Designing an antibody against Ycf34

The surface this antibody covers on Ycf34, a bacterial iron-sulfur protein, spans a short helix, a loop bearing both acidic and basic side chains, and strands with a hydrophobic face. Every structure and binding effect described here is inferred by computation, not observed in an experiment.

Target sequence: MCICVDCRWVDRCQAYHAVERQHGVDHLSDVPDFEPRSPRIHVSVMDLPGGGAGIEWDVRACSSFTPDPGRWGRLRPGQAVPD

Starting antibody Fv: VH: QVQLQESGAELVRPGASVKLSCKASGYTFTNYDMNWVKQRPGQGLEWIGNIDPDDGETNYNQKFKDKATLTVDKSSNTAYIQLSSPTSEDSAVYYCTRGVILDIYWGQGTTLTVSA VL: DIQLTQSPALMSASPGEKVTMTCSASSSEGLLYWYQQKPRSSPKPWIYLFTNLQSGVPARFSGSGSGTSYSLTISSMEAEDAATYYCQQHYDYLSTFGGGTKLELK

Folding the sequences together gives this model.
């Protein structure tokens, strides 16, 4: 799980916006205007539809992280928080 | 439209300090880090450092820490690189680039020539 | 602290050939980018955040990787793809470029 779901910037963050795109999750915003200073990521391999290998990544630490626990859920009530 | 307009080509003598500029337009200047990159003729790219235009915080490649000083002027949306005591090793194209996550833009580059 | 090693330094390909070049990073926690540069031009952003094509980049390009080894692939070489390609990593407030791979048309 990406730490960004509990960050106050989650609906403006350019790094989380890219995570949403890569995981096929609907964007919280189409115009992310916050650039985090030093996101640290974890990269893994995933199987692509139709065969082959791709790349998957999420944010595991970030110097711009500002705790707002449960923020993603408050922005999308009744929806499961993305993995 | 995002534009990074760099200052024109410079010809300087060794030891004469030089300051190159990068004027930003088409976006909120303080929302994106500004980076500077050096490329000597026929050679690869070297990252010099970055500056957060909001608070002026800088990070440098150790190679350039005693050579380059990065500053910004928020009132004119302009970033600067100042090169101290230029030598022929500083002759290169200098690029400004905006952003590190999404929407990365490059200036056209400024050619600096250091000659007697 | 950050190191990027690109290989090969120089390669050539005929039209229609598959091209793969690699970028090996010392950190697995950094963000990775690719740039295309032609002579007398500024580098152009080409692939951002490992796999995403910049607007206007032909679909024959792709980015991939595993661990600390990343690749740029051209599924079918075209004459206009002859250029030098650089990878870049952002990590821990700092950045670095690889040494470049010059791709020539055979």
């Amino acid at each position: 799980m990406c730490i960004c779901v509990d960050c106050r910037w989650v609906d403006r963050c350019q790094a989380y916006h890219a995570v949403e795109r890569q995981h096929g999750v609907d964007h919280l915003s189409d115009v992310p205007d916050f650039e985090p200073r030093s996101p640290r990521i974890h990269v893994s391999v995933m199987d692509l539809p139709g065969g082959g290998a791709g790349i998957e990544w999420d944010v595991r630490a970030c110097s711009s992280f500002t705790p707002d626990p449960g923020r993603w859920g408050r922005l999308r009530p009744g929806q499961a928080v993305p993995d | 439209q995002v534009q990074l307009q760099e200052s024109g080509a410079e010809l300087v003598r060794p030891g004469a300090s030089v300051k190159l500029s990068c004027k930003a337009s088409g976006y909120t200047f303080t929302n994106y880090d500004m980076n500077w990159v050096k490329q000597r003729p026929g050679q690869g790219l070297e990252w010099i450092g970055n500056i957060d235009p909001d608070d002026g915080e800088t990070n440098y490649n150790q190679k350039f820490k005693d050579k380059a000083t990065l500053t910004v002027d928020k009132s004119s949306n302009t970033a600067y690189i100042q090169l101290s005591s230029p030598t022929s090793e500083d002759s290169a194209v200098y690029y400004c680039t905006r952003g590190v996550i999404l929407d990365i833009y490059w200036g056209q580059g400024t050619t600096l020539t250091v000659s007697a | 602290d950050i190191q990027l090693t690109q290989s090969p330094a120089l390669m050539s390909a005929s039209p229609g050939e598959k091209v793969t070049m690699t970028c090996s990073a010392s950190s697995s926690e950094g963000l990775l980018y690719w740039y295309q540069q032609k002579p007398r031009s500024s580098p152009k952003p080409w692939i951002y955040l490992f796999t995403n094509l910049q607007s206007g980049v032909p679909a024959r390009f792709s980015g991939s990787g595993s661990g600390t080894s990343y690749s740029l692939t051209i599924s079918s070489m075209e004459a206009e793809d002859a250029a030098t390609y650089y990878c870049q990593q952002h990590y821990d407030y700092l950045s670095t470029f690889g040494g470049g791979t010059k791709l020539e048309l055979k």

Binder residues are marked HC (heavy chain) or LC (light chain), and unmarked residues belong to the target. Numbering is sequential along each chain.

At the start, HC Ile101 lies between the helix and the loop, HC Asp33 and HC Asp52 pair with Arg37, LC Asp92 pairs with Arg40, and LC Phe50 covers the strands. Each trial alters the template, the best design so far, and is compared with it.

What follows from HC Y32F, HC I101V and LC L31I? Prediction: the variant ranks worse. Without its hydroxyl, HC Phe32 cannot hydrogen-bond to Gln14. The shorter HC Val101 no longer reaches Pro39, and although LC Ile31 now does, this apparently fails to compensate.

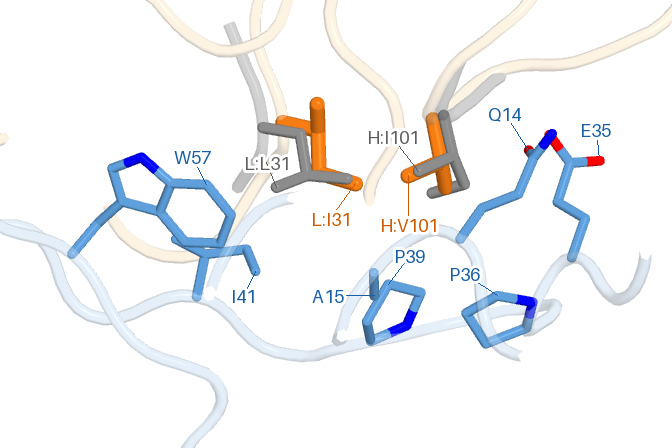
HC I101V and LC L31I near Gln14, Glu35, Pro39 and Ile41, with old side chains gray, new ones orange and target residues blue. Each close-up shows one of several predicted models, with close polar atoms joined by dashes; the text goes by what most predictions agree on, which may be fewer bonds.

How do LC S28G and LC F50V fare? Prediction: they underperform badly in silico. LC position 28 only grazes the target either way. The LC Phe50 ring, however, lies against Ile41, Val43, Ile55 and Trp57, whereas valine makes no lasting contact, probably leaving that patch uncovered.

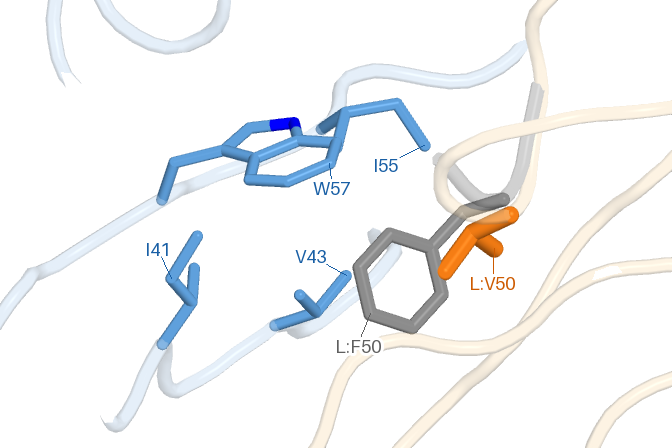
LC F50V beside Ile41, Val43, Ile55 and Trp57.

What about HC D33Y with HC V100E? Prediction: the pair ranks better and becomes the template. HC Asp33 pairs with Arg37 but also sits near the like-charged Glu35. Tyrosine removes that likely repulsion, rests against both residues and hydrogen-bonds to Arg37. HC Glu100 keeps valine's backbone bond to Glu35 without its packing; neither change is tested alone.

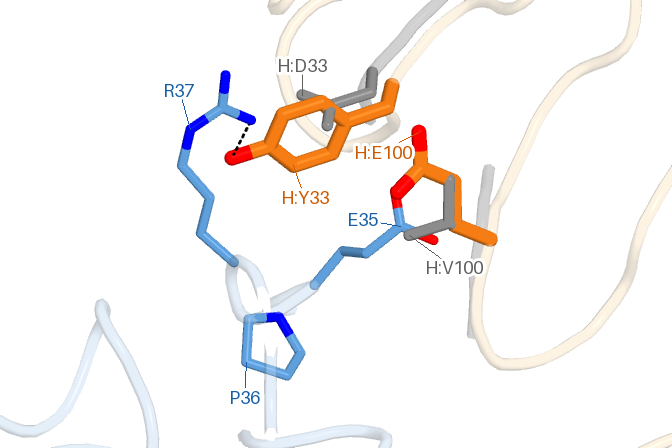
HC D33Y and HC V100E near Glu35, Pro36 and Arg37.

Suppose we make HC L102E, LC E29D and LC G30F? Prediction: this design outperforms the template in silico and replaces it. Where leucine meets only Gln14, HC Glu102 extends along the helix, hydrogen-bonding to His17 and forming a salt bridge with Arg21. The shorter LC Asp29 leaves Arg40 and bonds to His42 and the Val43 backbone. LC Phe30, like glycine, merely brushes Ile41, so the new polar contacts seem the likelier benefit.

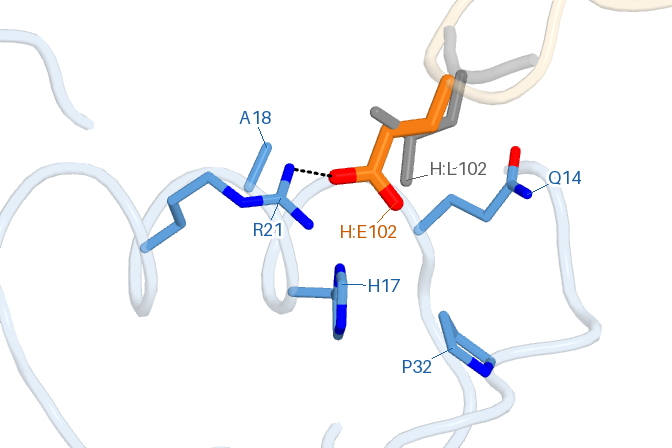
HC L102E beside Gln14, His17, Ala18 and Arg21.

Where do HC G99N, HC I101V and LC Y48Q lead? Prediction: the design ranks far worse, with no reliable binding pose. HC Gly99 lies just beside Glu35, where a side chain might crowd the binder's loop. Trimming HC Ile101 may also cost packing, while LC Tyr48 hardly reaches Arg21 in the template.

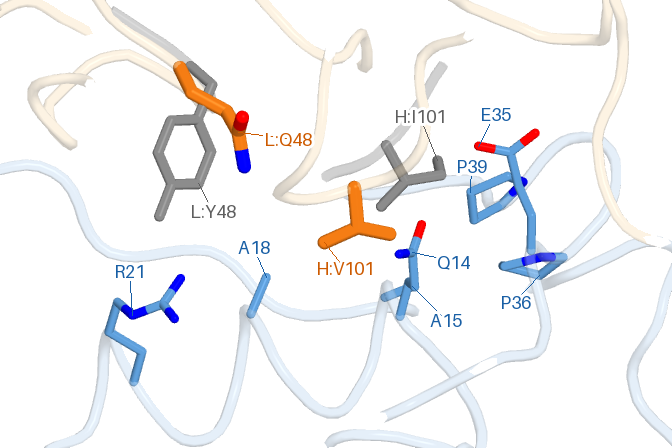
HC I101V and LC Y48Q, laid onto the template's pose, near Gln14, Arg21, Glu35 and Pro39.

What happens with HC I101T and LC Y93A? Prediction: the variant underperforms severely in silico and cannot be placed confidently. Threonine puts a smaller, polar group where isoleucine fits among Gln14, Ala15, Glu35 and Pro39. Alanine removes the ring that lies on Ser38 and the hydroxyl that bonds to Ser63. Either loss could matter.

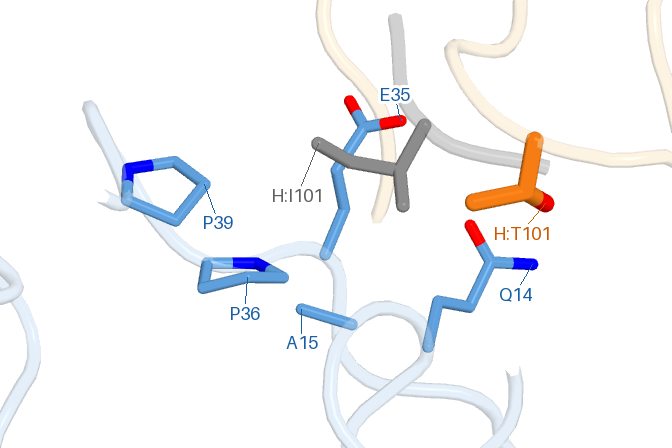
HC I101T, laid onto the template's pose, among Gln14, Ala15, Glu35 and Pro39.

And if LC N52Q and LC D92E each add a methylene? Prediction: the design ranks much worse. LC Glu92 keeps the salt bridge to Arg40, and LC Gln52 makes fuller contact with Arg21, so the contacts do not explain the drop.

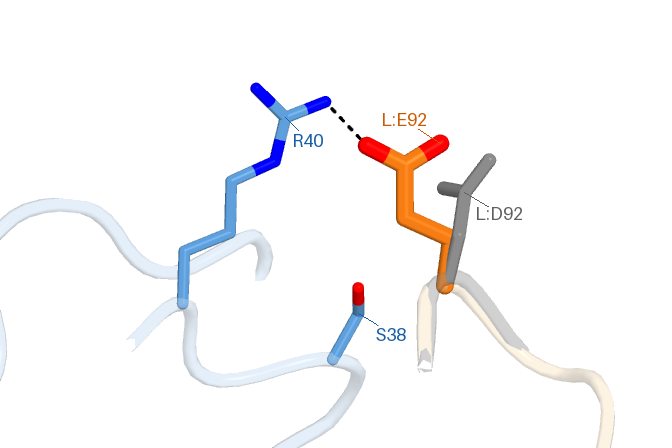
LC D92E beside Ser38 and Arg40.

How does the interface take HC G99K and LC D29Y? Prediction: the pair ranks far worse, and no dependable pose emerges. Lysine could in principle pair with Glu35, but may not fit in glycine's place. Tyrosine replaces the compact carboxylate that bonds to His42 and the Val43 backbone.

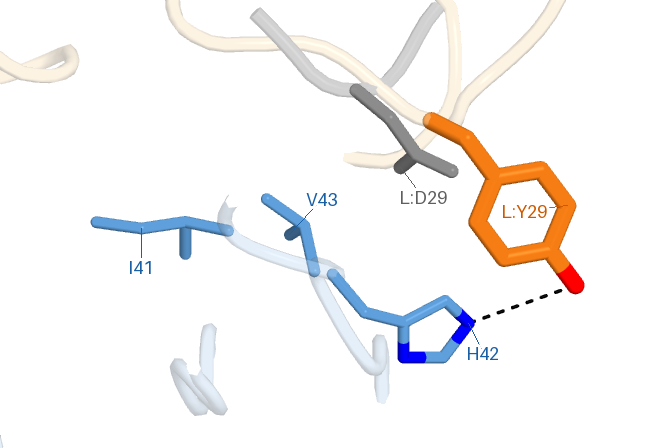
LC D29Y beside Ile41, His42 and Val43.

What of HC Y32L, HC G99R and LC Y48H? Prediction: together they underperform heavily in silico, leaving the pose uncertain. Leucine removes a ring from Gln14 and Glu35, and histidine alters a marginal contact with Arg21. Every replacement of HC Gly99 accompanies a lost pose, suggesting a need for glycine, though it never changes alone.

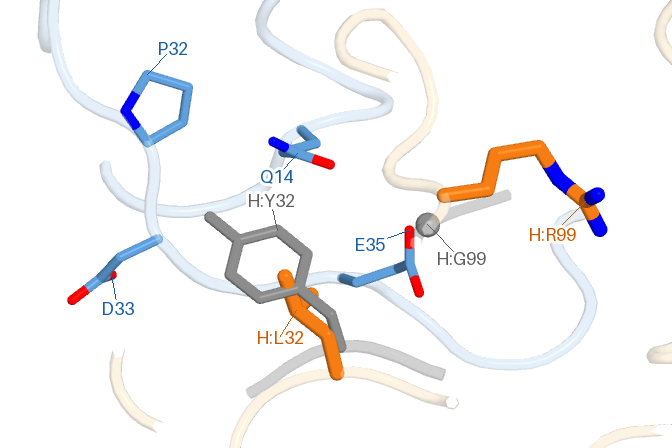
HC Y32L and HC G99R, laid onto the template's pose, near Gln14, Asp33 and Glu35.

What do LC L31W, F50Y, T51H and Y93F do together? Prediction: the ranking is far worse. LC Trp31 adds contact with Pro39, but LC Tyr50 retains only Trp57, and LC His51 loses threonine's hold on Ile55. LC Phe93 stays on Ser38 yet cannot bond to Ser63. The added bulk may spoil the fit against the strands.

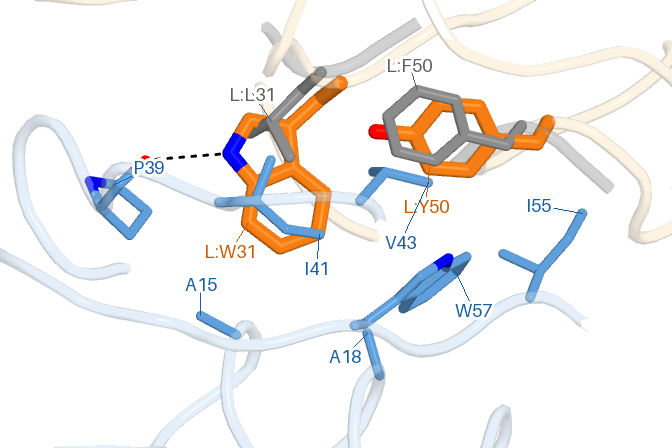
LC F50Y and LC L31W near Pro39, Ile41, Ile55 and Trp57.

Suppose we try HC Y33K, LC L49K and LC Y93I? Prediction: the variant underperforms greatly in silico, without a trustworthy pose. One lysine would bring positive charge toward Arg37, and the other replaces a hydrophobic partner of Trp57. Isoleucine cannot supply tyrosine's bond to Ser63. All are plausible liabilities.

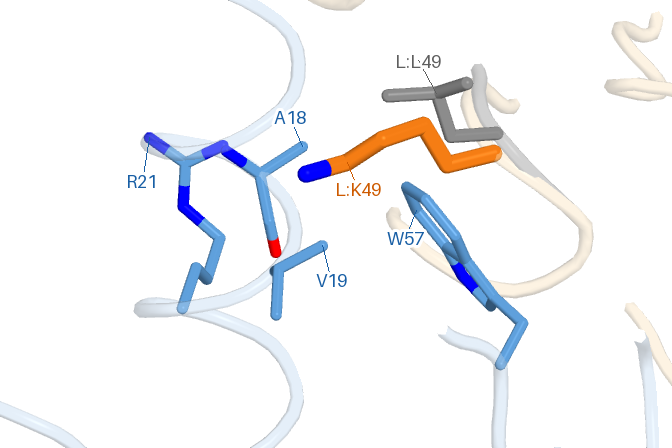
LC L49K, laid onto the template's pose, near Arg21 and Trp57.

How about HC Y33T, LC D29E and LC N52K? Prediction: this combination ranks worse. HC Thr33 gains a hydrogen bond to Glu35 but leaves Arg37. LC Glu29 shifts back toward Arg40, giving up His42 and Val43, and LC Lys52 sets a positive charge beside Arg21, where repulsion is likely.

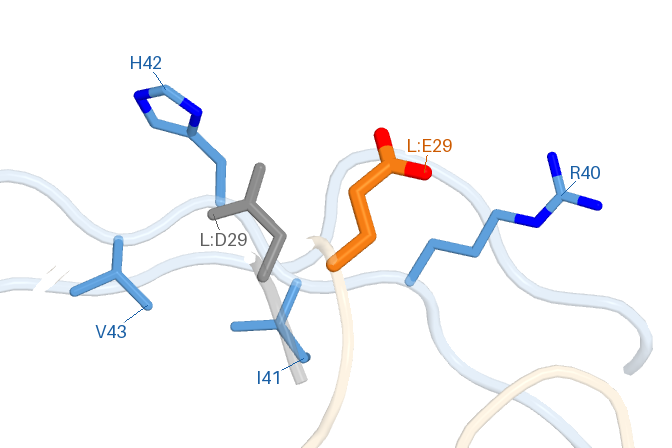
LC D29E beside Arg40, Ile41, His42 and Val43.

What comes of LC F50L and LC Y93V? Prediction: a much worse ranking. Leucine holds Val43 and Ile55 but misses Ile41 and Trp57, while valine scarcely reaches Ser38 and loses Ser63. The salt bridge from HC Glu102 to Arg21 also disappears, suggesting a wider shift in the fit.

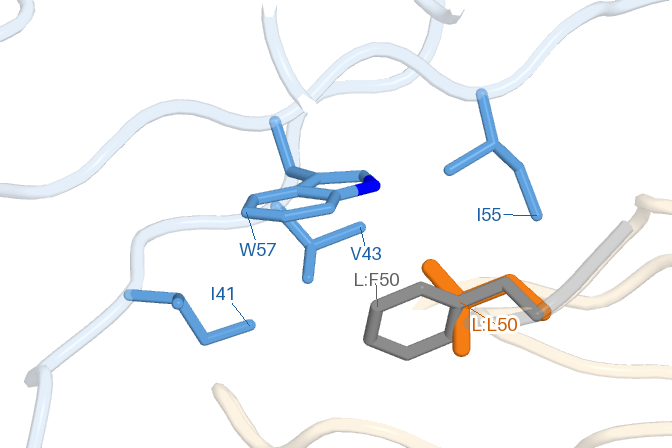
LC F50L beside Ile41, Val43, Ile55 and Trp57.

Where do HC Y33L, HC D103L and LC F50V leave us? Prediction: the design underperforms sharply in silico, and its placement is unreliable. The leucines remove the ring against Arg37 and the carboxylate that bonds to Gln14. Valine is probably again too short for the hydrophobic patch.

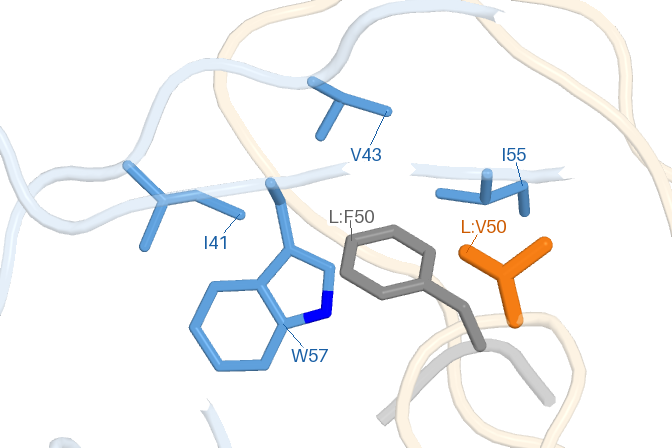
LC F50V, laid onto the template's pose, beside Ile41, Val43, Ile55 and Trp57.

What if HC Y33D and LC D29E restore two starting residues? Prediction: the result ranks far worse. HC Asp33 again sits near Glu35, this time without pairing with Arg37, and HC Glu100 adds more negative charge nearby. LC Glu29 keeps Ile41 but loses His42 and Val43. Repulsion and lost hydrogen bonds may both contribute.

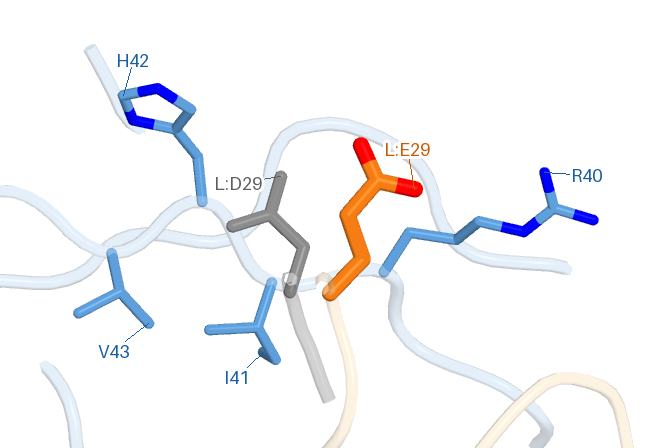
LC D29E beside Arg40, Ile41, His42 and Val43.

How do HC D55I, HC E100S, HC E102R and LC D29S compare? Prediction: they underperform by a wide margin in silico, with no convincing pose. Each removes an acid. HC Arg102 would face Arg21 with like charge, and LC Ser29 may not reach His42. HC Asp55 only skims Arg37 and HC Glu100 bonds through its backbone, so their roles are less clear.

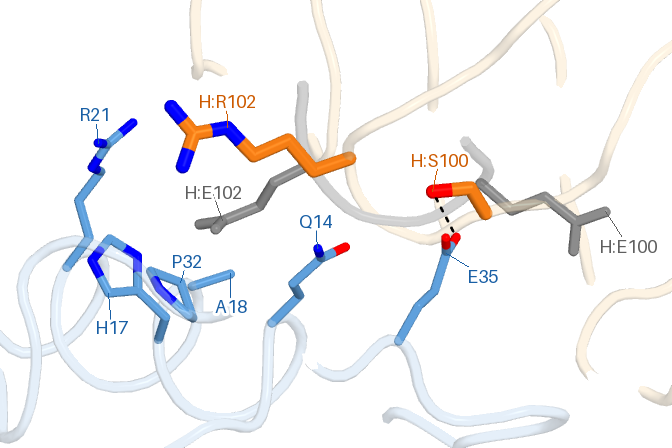
HC E102R and HC E100S near Gln14, His17, Arg21 and Glu35.

What results from LC F50M with LC D92S? Prediction: the pair ranks much worse. Methionine touches Val43 and Ile55 but not Ile41 or Trp57. Serine forfeits the salt bridge to Arg40, and the bridge from HC Glu102 to Arg21 also breaks. The causes cannot be separated here.

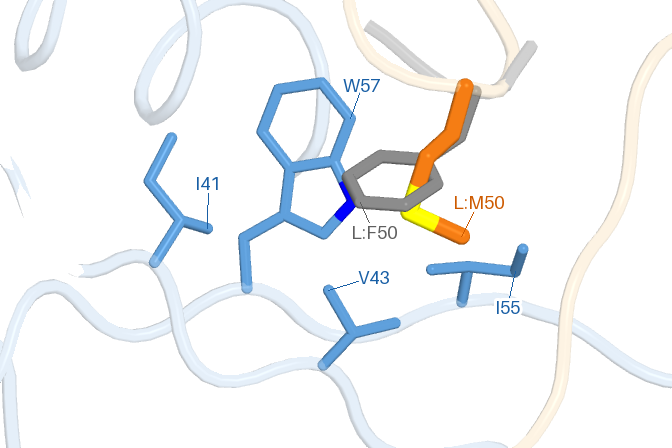
LC F50M beside Ile41, Val43, Ile55 and Trp57.

And HC D52L and HC D54N, combined with LC F50M and LC N52Q? Prediction: this variant outperforms the template in silico and takes its place. HC Leu52 trades a salt bridge for packing against Arg37, which now pairs with HC Glu57. HC Asn54 only grazes Arg37, as LC Gln52 does Arg21. LC Met50 covers Ile55 and Trp57, while LC Asp29 loses His42. The rearrangement around Arg37 may supply the gain. Since both LC changes can be accommodated, suspicion for their earlier setbacks shifts toward the accompanying changes at LC Asp92.

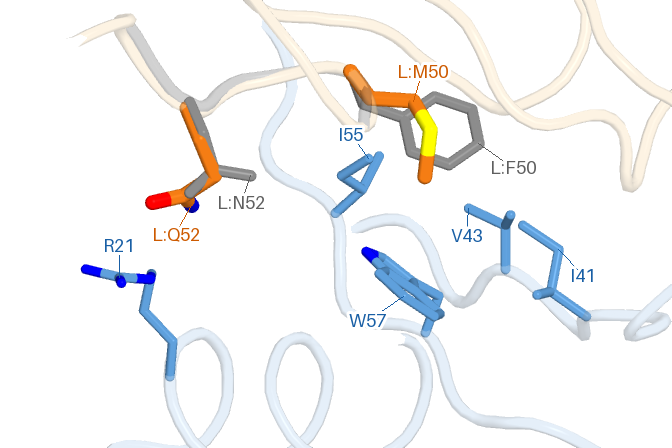
LC F50M and LC N52Q near Arg21, Ile55 and Trp57.

This last template is the best design overall, ranking far better than the start with a confidently predicted interface. It carries HC D33Y, D52L, D54N, V100E and L102E, and LC E29D, G30F, F50M and N52Q.

Final design: VH: QVQLQESGAELVRPGASVKLSCKASGYTFTNYYMNWVKQRPGQGLEWIGNILPNDGETNYNQKFKDKATLTVDKSSNTAYIQLSSPTSEDSAVYYCTRGEIEDIYWGQGTTLTVSA VL: DIQLTQSPALMSASPGEKVTMTCSASSSDFLLYWYQQKPRSSPKPWIYLMTQLQSGVPARFSGSGSGTSYSLTISSMEAEDAATYYCQQHYDYLSTFGGGTKLELK

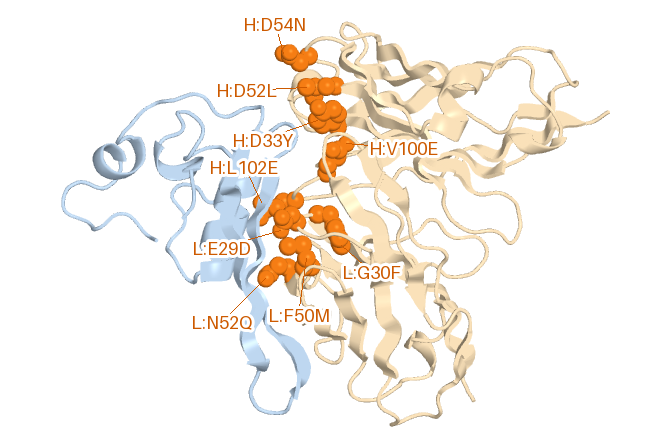
The final complex, with the target pale blue, the binder pale orange and side chains that differ from the start shown as orange spheres.

So what does Ycf34 want from a binder? Because the changes come in groups, the lessons are inferences. At the loop, the predictions favor backbone hydrogen bonds to Glu35 from HC positions 33, 100 and 101, with isoleucine at HC 101 reaching across to the helix. Arg37 suits packing from HC Tyr33 and HC Leu52, with charge supplied by HC Asp55 and HC Glu57. The helix suits the acidic HC Glu102 and HC Asp103, which hydrogen-bond around Gln14 and His17.

On the light chain, the predictions favor aspartate at LC 92 for Arg40, aspartate at LC 29 beside Ile41, and tyrosine at LC 93 for Ser38 and Ser63. Ile55 and Trp57 call for hydrophobic cover from LC Leu49 and from phenylalanine or, in the right setting, methionine at LC 50. They disfavor replacing HC Gly99, shrinking HC Ile101, putting valine at LC 50 or an acid at HC 33, and bringing positive charge toward Arg21 or Arg37.